The target is the enzyme 2,3,4,5-tetrahydropyridine-2,6-dicarboxylate N-acetyltransferase, or possibly one domain of it. The site spans strands bearing hydrophobic side chains and two arginines, the neighbouring loops, and part of a helix.

Target sequence: MWFGAVLRGDNEPITIGEESNVQDGSVLHTDPGFALTVGSRVTIGHQAMLHGCTVGEGSLIGIQAVILNGARIGRNCLVGAGALVTEGKQFPDGVLIVGSPARVVRELDAQAIAAMHANTQHYVERAKRFAHELQLIHS

The starting minibinder, of 94 residues: QSYREQVEEFLEEVLEALGESGSVDELQSAVDDFAADVFMLALGSEEGQLLISRYFNQKMDVIENTPDLEEIRERLMELAEELAEELIEILESQ

Predicted complex (target, then binder):
């Protein structure tokens, strides 16, 4: 089951595109004036915190990464594990972003981006299998 | 090519680049290239990714808090060697 819906709360909407996955312990939150938008085919690793930010399609958000209000992660980015993306930081498409505070380390080549997409596709296939098995249990 | 062979090849490259660097900016560029290479190798390893990020932050601490270029070089070489050994152990165990 995959999200392609806009979530609306007391503050601002949370939108998560199709075939994206949000792994255990992650927190997705908003503040007034700071909607949260996650594109399609994004992996959000375990215990990540996304707060009022934008994440482009095909990006991989590493485990325990923190992305704060107004920050923008482009398409096909890799945010390294434990990175701190501070408020309002803007990152272009196709870059490796690492550190606390985070910075661009390198541009990602086509092979790196393909590996990231394969990683996300792996989670997509696991989620489909789990949903099927859950249906069998409840039948 | 085993994880040990791949990481050791990256390690050899970064140690050579660190030895040839004449500025803090060049030293940082060499370590950043190493971090990028091993991040891609560790893409399927959560523990490996966390290890690499911790070493990246330690590298920033060295650069920011160490005034002497030769001391920065030596500490960065030590950090790269430590990361390589620990990362090999993680990747081979998974």
């Amino acid at each position: 089951m995959w999200f392609g819906a806009v979530l609306r709360g007391d503050n601002e909407p949370i939108t998560i595109g199709e075939e994206s996955n949000v792994q255990d312990g992650s927190v997705l939150h908003t503040d007034p004036g700071f909607a949260l938008t996650v594109g399609s085919r994004v992996t959000i690793g375990h215990q990540a915190m996304l707060h009022g930010c934008t994440v482009g399609e095909g990006s991989l958000i590493g485990i325990q990464a923190v992305i704060l209000n107004g920050a923008r992660i482009g398409r096909n980015c890799l945010v390294g594990a434990g990175a701190l993306v501070t408020e309002g930081k803007q990152f272009p498409d196709g870059v490796l972003i690492v550190g606390s505070p985070a910075r661009v380390v390198r541009e990602l080549d086509a092979q790196a981006i393909a590996a990231m997409h394969a990683n996300t596709q792996h989670y997509v296939e696991r989620a489909k299998r789990f949903a099927h098995e859950l249906q069998l249990i409840h039948s | 090519q085993s994880y040990r062979e791949q990481v050791e090849e990256f390690l050899e490259e970064v140690l050579e680049a660190l030895g040839e660097s004449g500025s803090v900016d060049e030293l940082q560029s060499a370590v950043d290239d190493f971090a990028a290479d091993v991040f891609m190798l560790a893409l399927g390893s959560e523990e490996g990714q966390l290890l690499i990020s911790r070493y990246f932050n330690q590298k920033m601490d060295v650069i920011e808090n160490t005034p002497d270029l030769e001391e920065i070089r030596e500490r960065l070489m030590e950090l790269a060697e430590e990361l390589a050994e620990e990362l090999i152990e993680i990747l081979e165990s998974q």

All structures and binding outcomes here are computed, and none is measured. Each variant is made from and compared with the reference, meaning the best design so far, and every mutation is in the binder.

Does Leu43Ser render the binder less effective? Yes, it is predicted to be less effective. Leu43 sits in a binder loop, resting against the target's Leu78, Ala115 and Met116. With serine, no reliable binding pose emerges, perhaps because a small polar side chain cannot cover this hydrophobic patch.

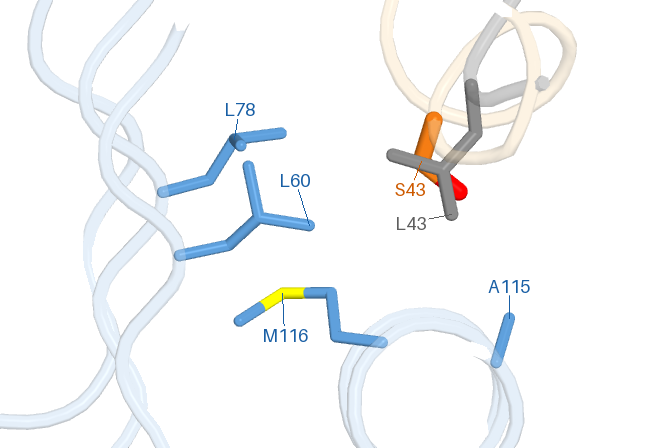
Leu43Ser beside target Leu78, Ala115 and Met116, with the old side chain gray, the new one orange and target residues blue. These views use one predicted model apiece and draw its polar contacts as dashes; a bond that most other predictions lack is treated as absent in the text.

Where does Ala36Glu + Asp37Ser + Phe39Tyr + Leu43Phe belong: stronger binder, weaker binder, or no change? A far weaker binder, by prediction. In the reference's second helix, Ala36 and Asp37 meet target Arg106 through packing and a salt bridge respectively, while Phe39 lies against target Gly80 and Val98. The loop leucine changes too, and the variant cannot be placed with confidence, so no single mutation takes the blame.

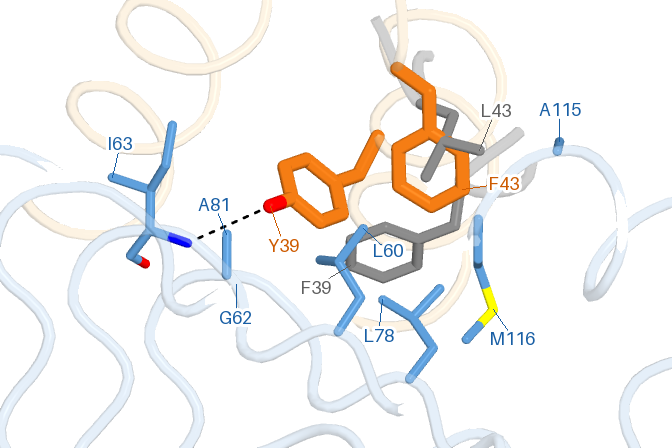
Leu43Phe and Phe39Tyr among target residues including Leu78, Ala81 and Met116.

Consider Gln49Arg + Leu50Tyr: does it raise, lower, or preserve binding? It lowers predicted binding sharply. In the binder's third helix, Leu50 nestles against target Ile63 and Ala81, and Gln49 only grazes that alanine. Larger side chains may crowd these loops, though the variant has no dependable pose to confirm it.

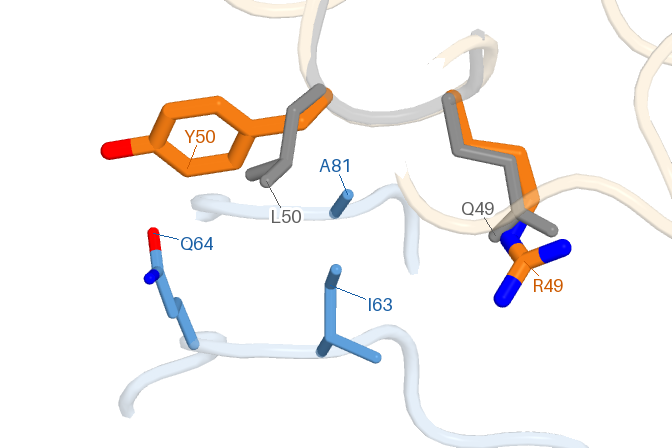
Leu50Tyr and Gln49Arg, overlaid on the reference pose near target Ile63, Gln64 and Ala81.

What would you expect from Phe39Tyr alone? Expect much stronger predicted binding; this becomes the reference. The ring stays on target Gly80, trades Val98 for Leu78, and gains a hydrogen bond to the backbone of target Ala81. The added hydroxyl plausibly anchors the ring while preserving aromatic packing. The earlier group of four mutations therefore concealed a useful one.

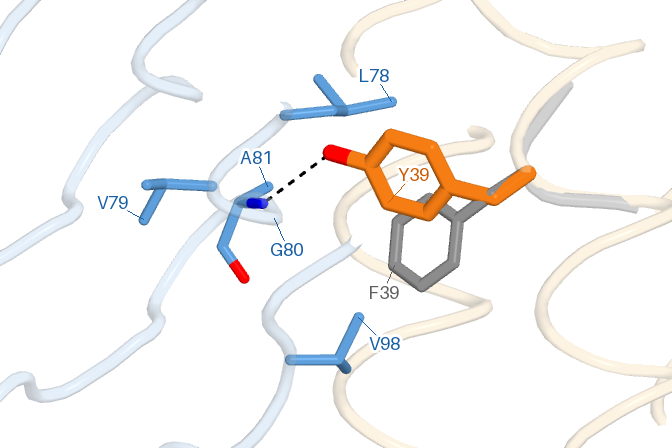
Phe39Tyr with target Leu78, Gly80, Ala81 and Val98.

Is binding preserved, improved, or reduced following Gln28Glu + Asp33Asn? Improved, in the model, and both second-helix mutations carry forward. Yet binder position 28 loses its hydrogen bond to target Arg103, and position 33 gives up a salt bridge and a backbone hydrogen bond to target Arg106, keeping only a glancing touch. These contacts do not explain the gain.

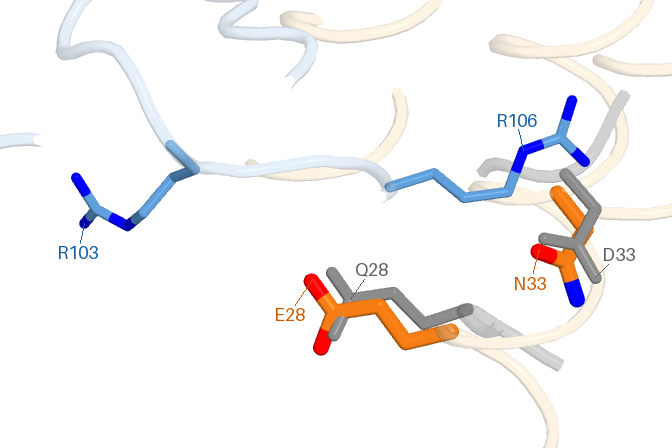
Asp33Asn and Gln28Glu with target Arg103 and Arg106.

Does Leu50His make the binder less effective? Yes, far less, as modelled. Leucine fits against target Ile63, Gln64 and Ala81, whereas histidine finds no lasting contact. The binder shifts, and despite some new packing elsewhere, its Tyr39 loses the hydrogen bond to target Ala81. A more polar, rigid ring seems a poor substitute for leucine here.

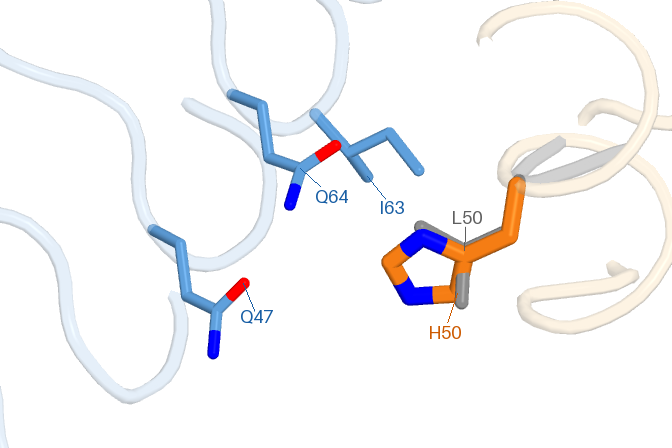
Leu50His near target Gln47, Ile63 and Gln64, with the old binder overlaid on the new pose.

How would you sort Asn57Asp: stronger, weaker, or unchanged? Weaker, by prediction. Asn57, in the binder's third helix, hydrogen-bonds to the backbone of target Ser100, while aspartate merely brushes that residue and Gly99. Aspartate lacks the amide's hydrogen-bond donor, which may explain the loss. A salt bridge gained between binder Asp32 and target Arg103 does not make up for it.

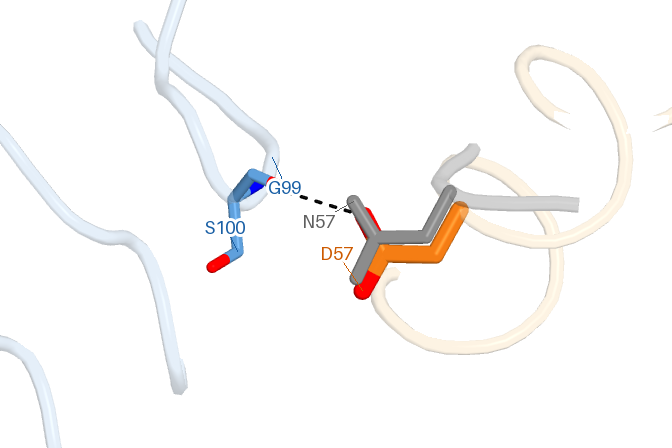
Asn57Asp beside target Gly99 and Ser100.

Take Tyr39Arg + Phe56Leu: does binding rise, fall, or hold? Predicted binding falls steeply, with no trustworthy pose. Gone are the hydrogen-bonding tyrosine and the third-helix phenylalanine that covers target Val98, Gly99 and Val105. This largely nonpolar surface probably suits aromatic rings, but the two effects cannot be separated.

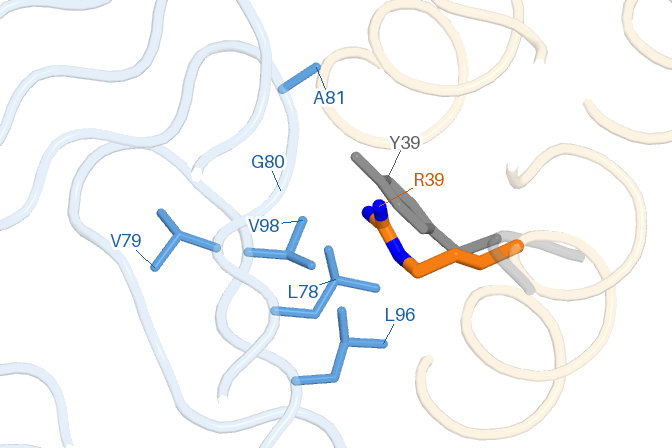
Tyr39Arg, overlaid on the reference pose near target Leu78, Gly80, Ala81 and Val98.

What should we expect of Asn33Ser + Asp37Ser + Glu46Gln + Gln49Glu? Much weaker computed binding. Binder Ser33 gains a hydrogen bond to target Arg106, but Ser37 loses the salt bridge to it. In the third helix, position 46 still meets target Ile63 and position 49 still skims target Ala81. The missing salt bridge is a reasonable suspect, although no variant isolates it.

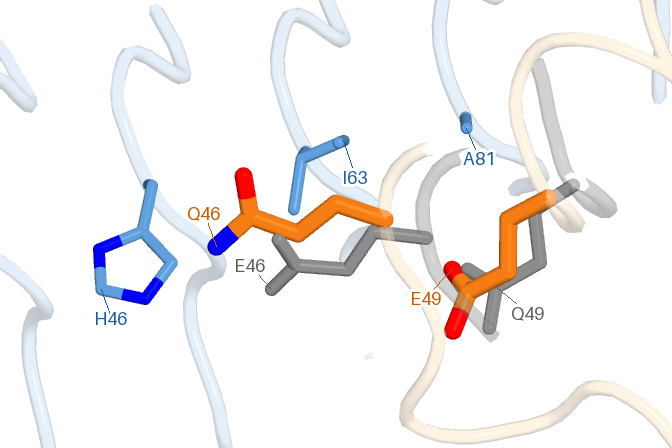
Glu46Gln and Gln49Glu with target His46, Ile63 and Ala81.

After Gln49Phe + Asn57Arg, is binding preserved, improved, or reduced? Greatly reduced, in the prediction. A bulky ring replaces a glutamine that scarcely reaches target Ala81, and a long cation replaces the asparagine bonded to target Ser100. Losing that bond may contribute, but the variant's placement is too uncertain to tell.

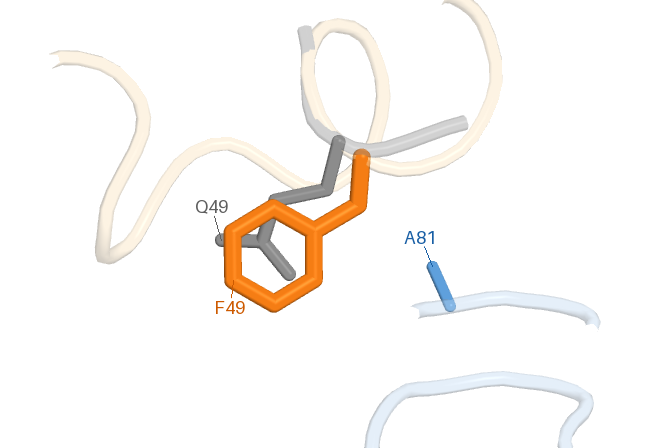
Gln49Phe, overlaid on the reference pose beside target Ala81.

Does Gly19Ala leave the binder less effective? No, it is predicted to be about equally effective, and the reference stands. Neither residue at this first-helix position keeps contact with the target.

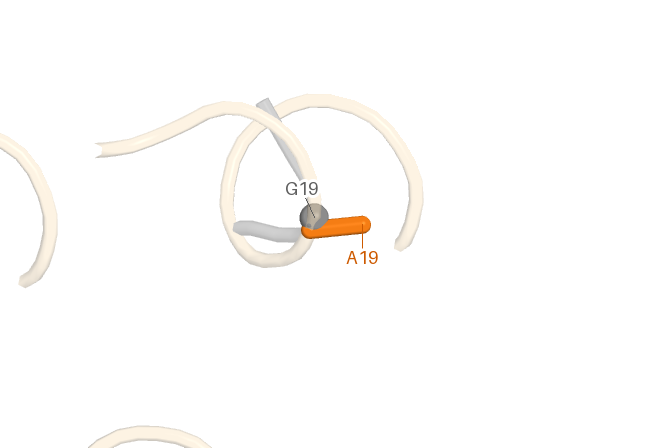
Gly19Ala, with no target residue near enough to draw.

Which bin takes Met60Ile: stronger, weaker, or no change? Essentially no change in predicted binding, so methionine stays. In the binder's third helix it touches target Gly99 and Arg103. Isoleucine keeps only the arginine contact, suggesting that the other adds little.

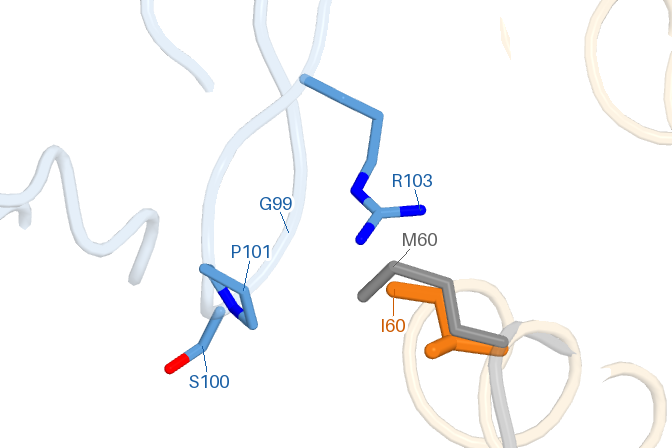
Met60Ile near target Gly99, Pro101 and Arg103.

Consider Gly19Ala + Ser21Ala + Lys59Met + Ala80Val: does it raise, lower, or preserve binding? It raises predicted binding, and all four enter the reference. These positions, in the first helix, a loop, the third helix and the fourth, make no stable target contact before or after. Elsewhere, binder Glu28 gains packing and Asp32 a salt bridge with target Arg103, and binder Leu43 gains a backbone hydrogen bond with target Asn119. Binder Lys59 lies near that arginine in the starting design, so removing its positive charge might help, but the credit belongs to the group.

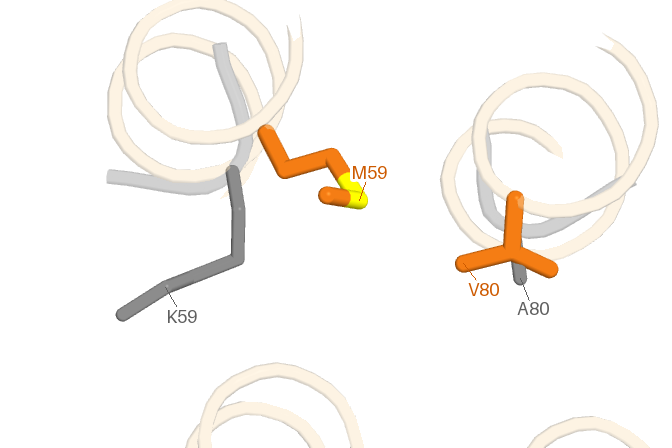
Lys59Met and Ala80Val, with no target residue close enough to show.

What would you expect if Tyr39Ala were applied? Expect weaker binding in the model. Tyrosine now lies against target Leu78, Gly80 and Leu96 and bonds to the backbone of Ala81; alanine keeps none of this, presumably being too short. Binder Leu43 also loses hold of target Asn119, and binder Leu50 of target Ala81, suggesting that the ring helps seat its neighbours.

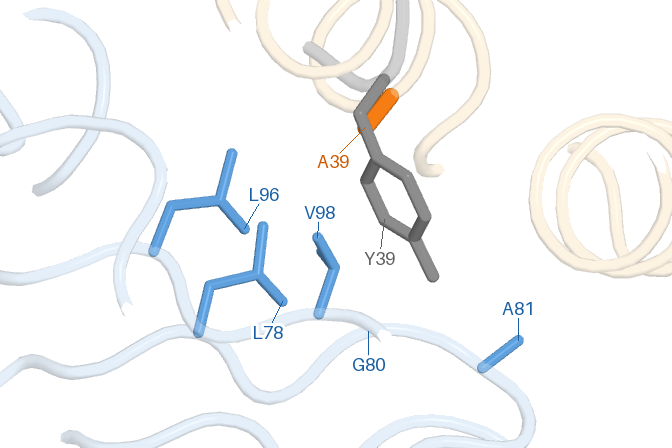
Tyr39Ala with target Leu78, Gly80, Ala81 and Leu96.

Is binding preserved, improved, or reduced following Asn33Tyr? Sharply reduced, as computed. Tyrosine leans on target Arg106 in place of asparagine's backbone hydrogen bond. Binder Tyr39 also parts from target Leu96, and binder Leu43 loses its bond to target Asn119. The bulky ring may disturb how the second helix sits.

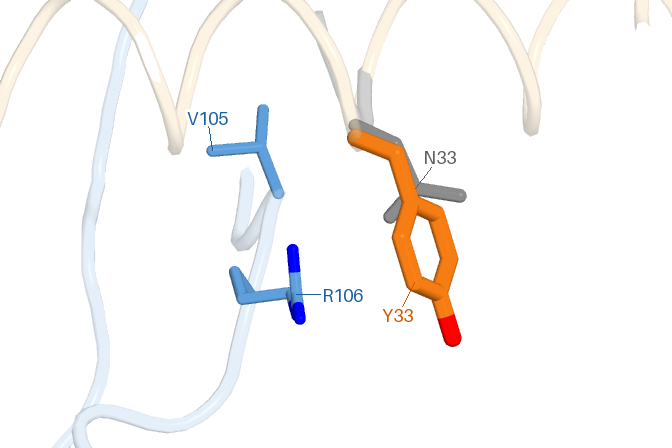
Asn33Tyr beside target Val105 and Arg106.

Does Asp32Trp + Asp37Asn + Glu46Leu + Leu50Ala render the binder less effective? Yes, far less by prediction, and no convincing pose is found. The mutations remove the charges paired with target Arg103 and Arg106 and replace both side chains resting on target Ile63. Lost attraction and lost packing could each contribute.

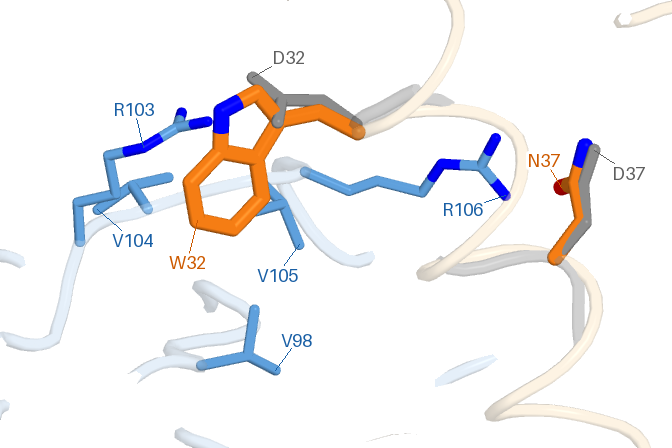
Asp32Trp and Asp37Asn, overlaid on the reference pose near target Arg103, Val105 and Arg106.

The best design overall carries Gly19Ala + Ser21Ala + Gln28Glu + Asp33Asn + Phe39Tyr + Lys59Met + Ala80Val. It is predicted to bind far better than the start, with a confidently modelled interface.

Final sequence: QSYREQVEEFLEEVLEALAEAGSVDELESAVDNFAADVYMLALGSEEGQLLISRYFNQMMDVIENTPDLEEIRERLMELVEELAEELIEILESQ

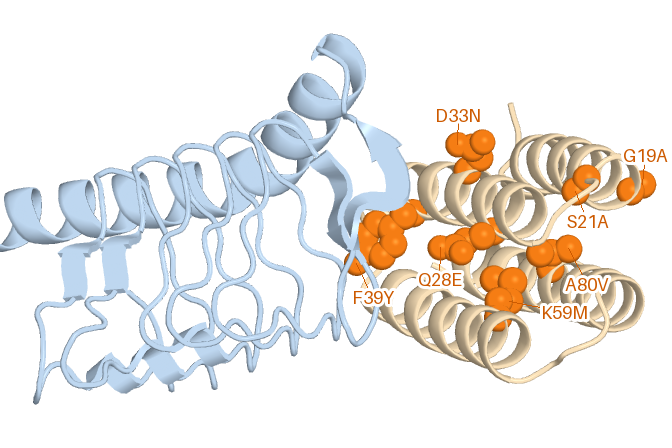
The final complex, with the target pale blue, the binder pale orange and side chains that differ from the start as orange spheres.

What, then, does this target want? The predictions favor tyrosine at binder position 39, combining a ring on target Leu78, Gly80 and Leu96 with a hydrogen bond to the Ala81 backbone. They also favor leucine at 43 against the target's helix, leucine at 50 against its Ile63 loop, and asparagine at 57 for its Ser100 backbone. The best design keeps phenylalanine at 56 over target Val98 and Val105, and acidic residues at 28, 32 and 37 facing the two arginines, though these positions are tested only in combination.

The predictions disfavor alanine at binder position 39, serine at 43, histidine at 50, aspartate at 57, and a bulky tyrosine in place of the compact asparagine at 33. Overall, they favor closely fitted hydrophobic side chains, hydrogen bonds to the target's loop backbones, and negative charge opposite its arginines.